Side-chain changes in a minibinder against the phosphocarrier protein HPr

The target is the phosphocarrier protein HPr from Enterocloster.

Target sequence: MLEERFVLKDSMGLHARPAAQLMMALKDIQSAVTISGNGEQVDGKDVIQILSLGCVQGDQITFTAEGPDEEKAMEAVRRVMKELDC

Starting binder sequence: SDEEEVEAEFTAFLSILKKGSKTNPAVRKIYRKLSKAMTEFVEEEEELLREADDEDEEEAEAKFDAKIRKAMRKHAKSGAKELEEELKKLKQ

Backbone model:
Amino acid sequence: MLEERFVLKDSMGLHARPAAQLMMALKDIQSAVTISGNGEQVDGKDVIQILSLGCVQGDQITFTAEGPDEEKAMEAVRRVMKELDC
Amino acid sequence: SDEEEVEAEFTAFLSILKKGSKTNPAVRKIYRKLSKAMTEFVEEEEELLREADDEDEEEAEAKFDAKIRKAMRKHAKSGAKELEEELKKLKQ
């Protein structure tokens, strides 16, 4: 099980485009990926659940990856989160 | 802007559906139908965006965002009508 925390930057929230990028990056991952934020936990492979978190700039979110390819999952998460920072 | 309000309204509606879906099978069906429709639409549009010409990247992203917000509005409207119908069945 891998766990990593991110702080959403001023220009960044989990709205339509960021949620789509996360879902697309994780759709072929076998490991379970959970996103925790605002006291809720959602499936990181479901764009609708990601949007339902209601996370905004300045919020802390936590990704948890558990499974046979959990390192690949977390690498994909890091890549997407870094691109959103741009 | 009105476009940012659409996303906020859609997100709030999704939160209500997600909570209701835990205990109400009819709400769960509405949530799953909306989730599947939006996921398929977003996946298709993201693939198209990745294949777009880099020279018009900013315009392509704006069009992507507009398409997604239009789909959010459409599915929220139809989902709200379905939810309203289910609530009428529970009242009297």

All structures and outcomes here come from computed predictions, not from measurements of binding.

1. The first candidate changes leucine 14 to lysine in the binder's first helix, where the leucine packs against target Ile48. There is reason to expect that binding is neither stronger nor weaker, and the starting design remains the current lead. No reliable pose emerges, so contacts cannot explain the result.

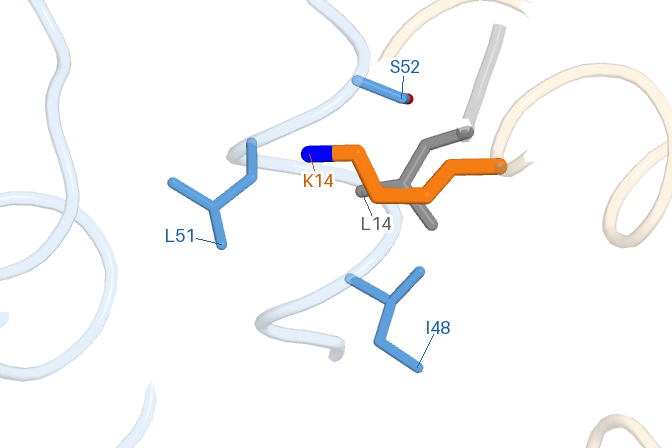
Leucine 14 to lysine near target Ile48, Leu51 and Ser52, with the old side chain gray, the new one orange and target residues blue. Only one of the repeated predictions is pictured each time, with dashes for its possible hydrogen bonds; the discussion ignores those that don't recur across predictions.

2. The next change at this contact with target Ile48 is leucine 14 to tyrosine. Predicted binding improves, and the candidate becomes the current lead. Tyr14 keeps the contact, while binder Tyr31 gains a hydrogen bond to target Asp46. The broad ring may cover the exposed isoleucine better.

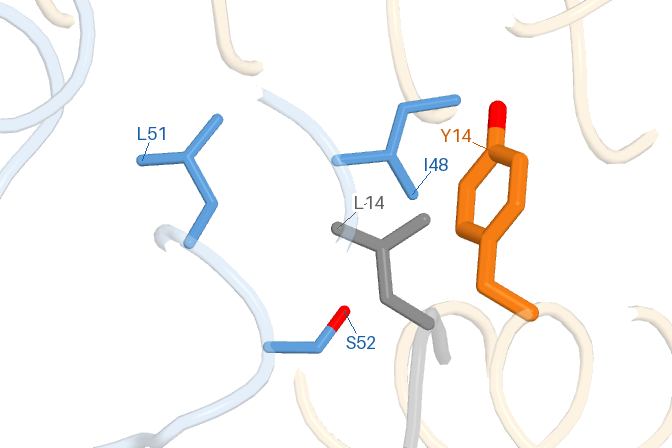
Leucine 14 to tyrosine beside target Ile48, Leu51 and Ser52.

3. The neighbouring change, serine 15 to valine, replaces a residue with no steady target contact. Introducing it greatly increases predicted affinity, and it is carried forward. The pose shifts: Val15 packs on target Ser52, and binder Glu4 and Glu7 reach target Met12 and His15, respectively. The nonpolar branch probably helps seat the first helix along more of the target.

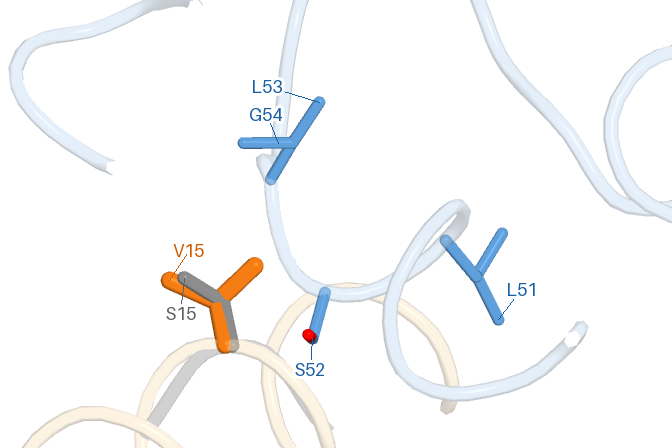
Serine 15 to valine near target Leu51, Ser52 and Leu53, with the old binder laid onto the new pose.

4. This candidate combines isoleucine 16 to valine, glutamate 40 to lysine and isoleucine 68 to leucine. Only Ile68, in the third helix, normally reaches the target, grazing Ala20. The candidate is predicted to bind much like the current lead, which stays. Leu68 packs on target Ala16, but binder Glu7 and Thr39 lose hydrogen bonds, so gains and losses may cancel.

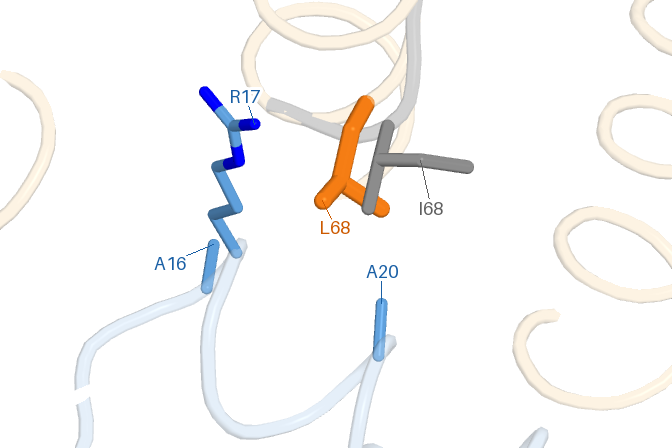
Isoleucine 68 to leucine beside target Ala16, Arg17 and Ala20.

5. The changes are glutamate 4 to glutamine, glutamate 43 to aspartate and isoleucine 68 to valine. The old residues touch target Met12, Met23 and, lightly, Ala20, respectively. Once these are introduced, the design becomes a far weaker binder in the prediction. Although Asp43 forms a salt bridge with target Lys27, the pose shifts, Gln4 leaves Met12, and binder Glu7 loses target His15 and Ala16. Release of the first helix's beginning may be responsible, but no single change can be blamed.

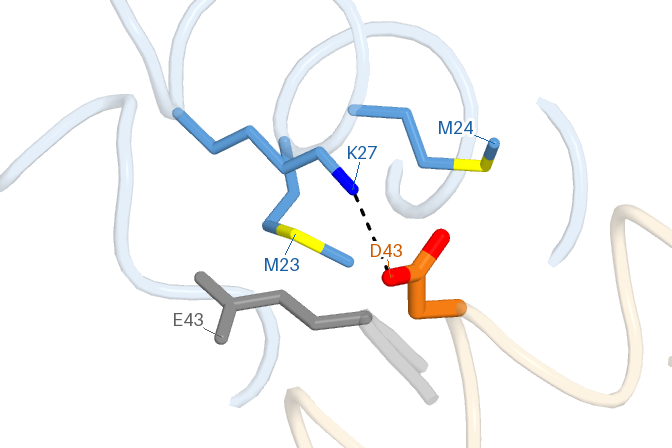
Glutamate 43 to aspartate near target Met23, Met24 and Lys27.

6. Threonine 11 to valine alters a first-helix residue that packs on target Leu51. Predicted engagement with the target fades sharply. Val11 lies against target Ser52 instead, and the binder's contacts with Met12 and Val47 loosen. The side chains are similar in shape, so the hydroxyl may matter, although no hydrogen bond to the target accounts for this.

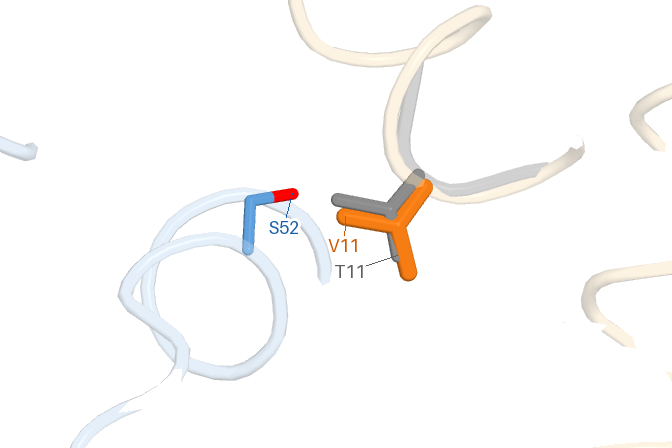
Threonine 11 to valine beside target Ser52, with the old binder laid onto the new pose.

7. Tyrosine 14 to asparagine accompanies aspartate 65 to leucine and arginine 69 to serine. Tyr14 covers target Ile48 and Leu51, Asp65 forms a salt bridge with target Arg17, and Arg69 brushes target Ala16. There is reason to expect much weaker binding. No dependable pose is found; removing both a hydrophobic contact and a charge pair is a plausible cause, though their effects cannot be separated.

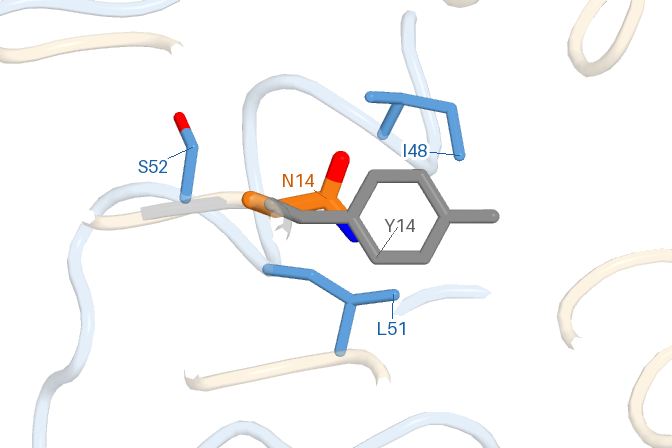
Tyrosine 14 to asparagine near target Ile48, Leu51 and Ser52.

8. Glutamate 7 to valine replaces a residue that packs on target Met12 and His15 and hydrogen-bonds to His15 and the Ala16 backbone. With this change, modelled binding weakens greatly. Val7 makes no steady contact, and the pose shifts. Short and nonpolar, valine can neither reach as far nor accept hydrogen bonds, which suggests that the glutamate anchors this end of the helix.

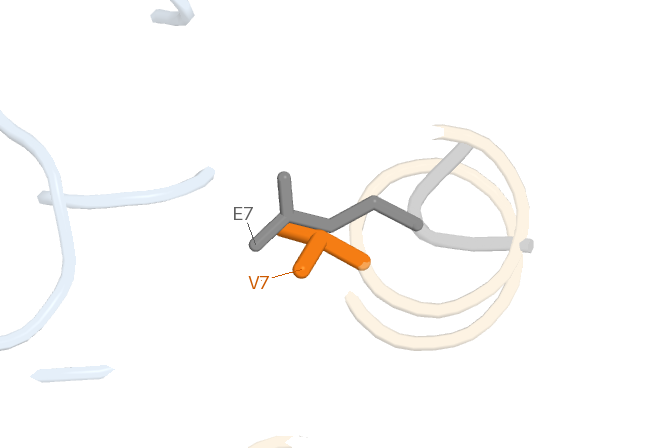
Glutamate 7 to valine, with the old binder laid onto the new pose and no target residue close enough to draw.

9. This candidate joins tyrosine 31 to glutamine and valine 42 to isoleucine, in the second helix, with isoleucine 68 to leucine. On the target, Tyr31 touches Gln49 and hydrogen-bonds to Ser52, Val42 packs on Met23, Met24 and Val47, and Ile68 grazes Ala20. Introducing the set increases predicted affinity, and all its changes enter the current lead. Gln31 makes only light contact, but Ile42 adds target Ala20, and Leu68 packs on Ala16 and Ala20. Fuller packing over these small alanines may help, though the credit cannot be divided.

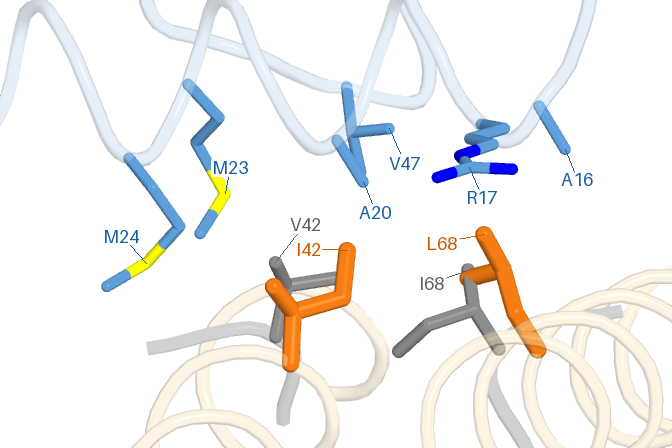
Valine 42 to isoleucine and isoleucine 68 to leucine near target Ala16, Ala20, Met23, Met24 and Val47.

10. Lysine 18 to arginine alters a first-helix residue resting on target Ser52. The candidate is predicted to bind about as tightly as the current lead and is not kept. Arg18 adds a salt bridge to target Glu40 and hydrogen bonds to Ser52. These bonds may only repay the cost of displacing water.

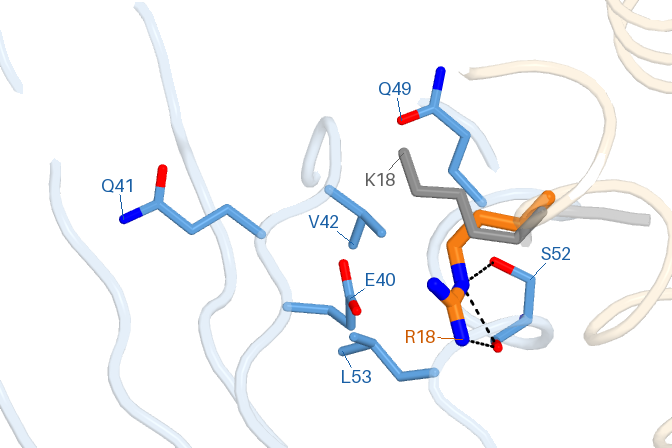
Lysine 18 to arginine near target Glu40, Gln49 and Ser52.

11. Glutamate 3 to alanine and threonine 11 to valine now accompany lysine 18 to arginine. Glu3 has no steady contact, Thr11 skims target Leu51 and Gly54, and Lys18 touches Ser52. Once these are introduced, the design is a weaker binder by prediction. Arg18 repeats its polar bonds and Val11 packs on Leu51, while binder Phe10 and Met72 lose target Ala16 and Val47, respectively. Candidates 6 and 10 point toward the valine, without clearing Ala3.

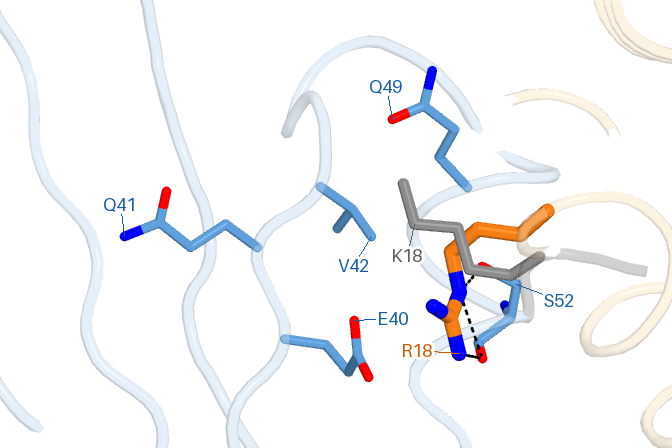
Lysine 18 to arginine beside target Glu40, Gln49 and Ser52.

12. Tyrosine 14 to leucine restores the original residue where the ring now covers target Ile48, Leu51 and Ser52. Computed engagement drops steeply. Leucine touches the same residues, but binder Glu7, Phe10 and Met72 lose target His15, Ala16 and Val47, respectively. The ring's bulk may therefore position its neighbours as well as cover the patch.

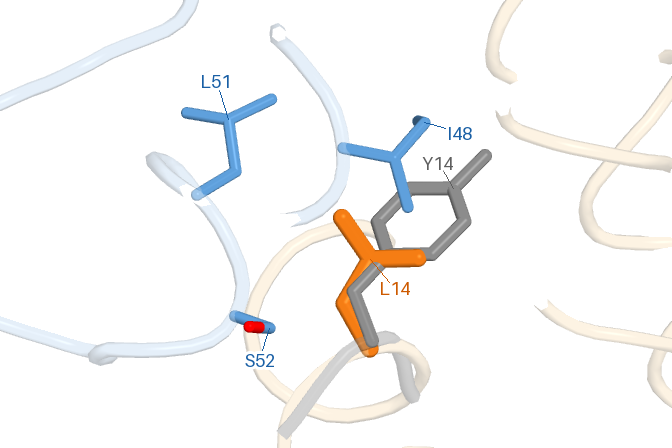
Tyrosine 14 to leucine against target Ile48, Leu51 and Ser52.

13. The second helix receives glutamine 31 to asparagine, isoleucine 42 to valine and glutamate 46 to arginine. Gln31 brushes target Ile48, Gln49 and Ser52, Ile42 covers the patch around target Met23, and Glu46 touches target Met24. There is reason to expect far weaker binding. Asn31 loses contact, while Val42 and Arg46 keep their partners. A positive charge near target Lys27 may be unfavourable, but it is not tested alone.

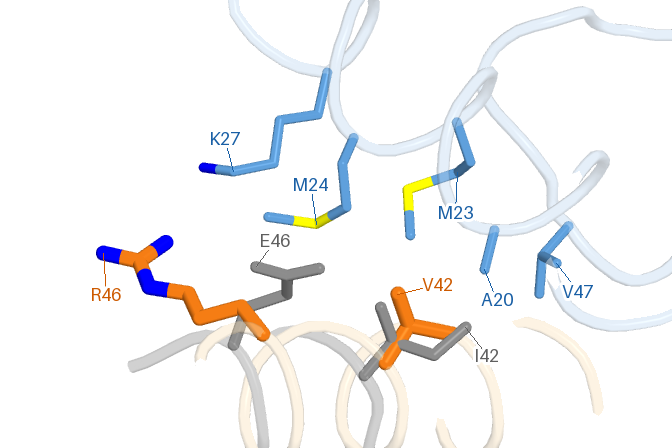
Isoleucine 42 to valine and glutamate 46 to arginine near target Ala20, Met23, Met24 and Lys27.

14. This candidate combines glutamate 7 to leucine, methionine 38 to phenylalanine and leucine 68 to serine. On the target, Glu7 holds His15 and the Ala16 backbone, Met38 touches Ile48, and Leu68 covers Ala16 and Ala20. With these changes, predicted binding weakens greatly. The pose shifts, Leu7 moves to target Leu51, and Ser68 scarcely reaches Ala16. Phe38 spreads over target Val47, Ile48 and Leu51, apparently without offsetting the lost hydrogen bond and packing.

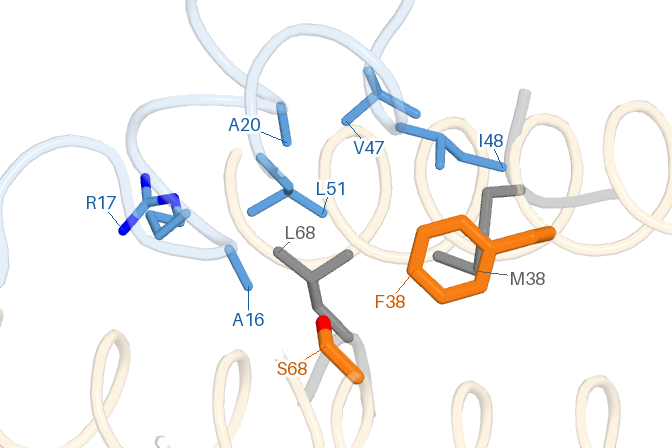
Methionine 38 to phenylalanine and leucine 68 to serine near target Ala16, Ala20, Val47, Ile48 and Leu51.

15. The changes are tyrosine 14 to methionine, glutamate 46 to valine and methionine 72 to glutamate. Tyr14 and the third helix's Met72 share target Ile48 and Leu51, while Glu46 touches Met24. Introducing them greatly decreases predicted affinity. Val46 adds target Met23, but Met14 retains only Ile48, and Glu72 merely grazes Ala16. Together, losing the ring and adding a charge probably uncover the hydrophobic patch.

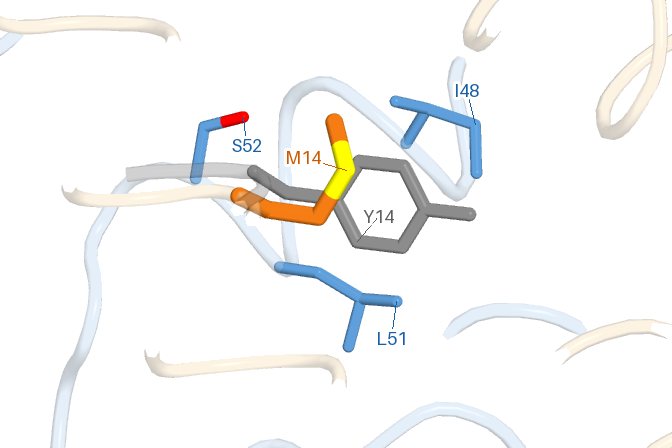
Tyrosine 14 to methionine beside target Ile48, Leu51 and Ser52.

16. Methionine 72 to leucine alters the residue packed on target Val47, Ile48 and Leu51. The candidate is expected to bind like the current lead, which is retained. Leu72 keeps Leu51 and trades the others for target Ala16, suggesting that another nonpolar side chain can serve here.

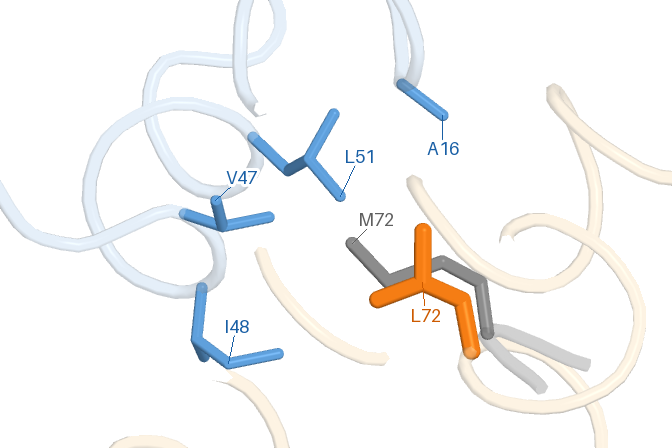
Methionine 72 to leucine among target Ala16, Val47, Ile48 and Leu51.

17. Alanine 37 to isoleucine enlarges a second-helix residue with no steady target contact. Once it is introduced, the design becomes a much weaker binder in the model. Ile37 also stays off the target, yet binder Glu7 and Met72 lose target His15 and Ile48, respectively. The contacts offer no direct explanation, though the added bulk might disturb the binder's own helices.

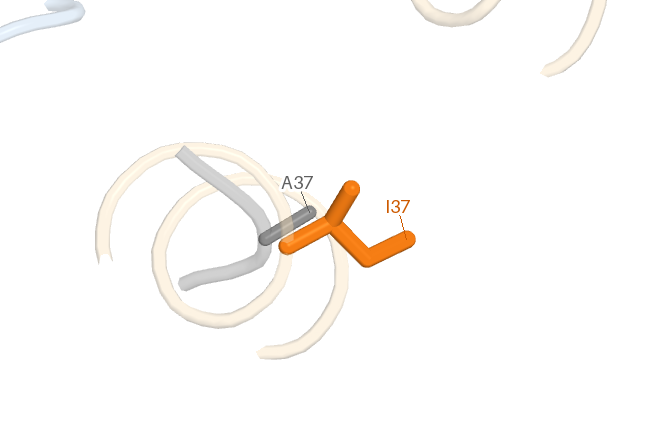
Alanine 37 to isoleucine, with no target residue close enough to draw.

18. Glutamate 4 to arginine reverses the charge of a residue lying on target Met12. Predicted engagement remains steady, and the change is not kept. Arg4 preserves that packing and hydrogen-bonds to target Ser11, so reach may matter more than the sign of the charge.

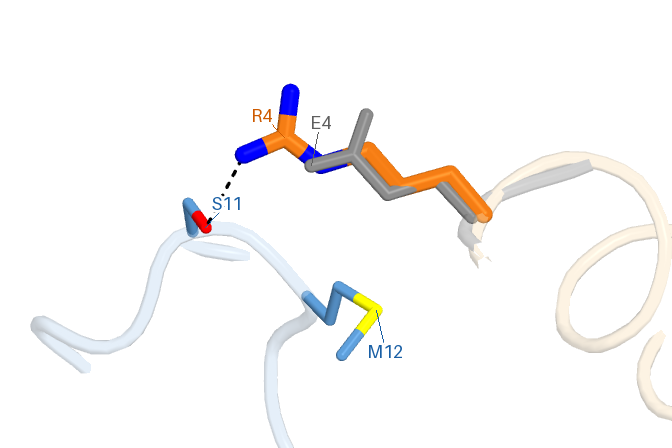
Glutamate 4 to arginine beside target Ser11 and Met12.

The best design overall is candidate 9, predicted to bind far better than the start and with a confidently modelled interface. It carries leucine 14 to tyrosine, serine 15 to valine, tyrosine 31 to glutamine, valine 42 to isoleucine and isoleucine 68 to leucine.

Final binder sequence: SDEEEVEAEFTAFYVILKKGSKTNPAVRKIQRKLSKAMTEFIEEEEELLREADDEDEEEAEAKFDAKLRKAMRKHAKSGAKELEEELKKLKQ

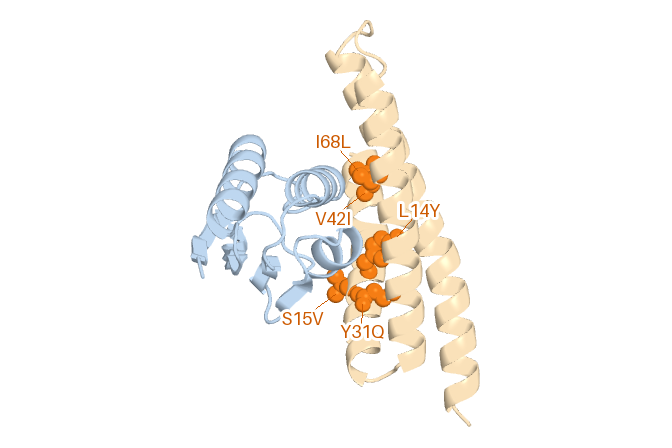
The final complex, with the target pale blue, the binder pale orange and side chains that differ from the start as orange spheres.

The predictions favor a binder that covers this target's hydrophobic helical surfaces and anchors their edges with polar groups. Around target Ile48, Leu51 and Ser52, they favor tyrosine at binder position 14, valine at 15, and methionine or leucine at 72, supported by Phe10 and Met38. Over target Ala16, Ala20, Met23 and Met24, they favor nonpolar Ile42 and Leu68, though these are tested only alongside other changes. Binder Glu7 supplies an acceptor for the target's Ala16 backbone, and the best model pairs binder Glu61 and Asp65 with target Arg17, and binder Lys22 with target Glu40. Extra polar bonds from positions 4 and 18 bring no predicted gain. The predictions argue against a nonpolar residue at 7, valine at 11, giving up the ring at 14 in the final design, and isoleucine at 37; combined changes also cast doubt on serine at 68 and glutamate at 72.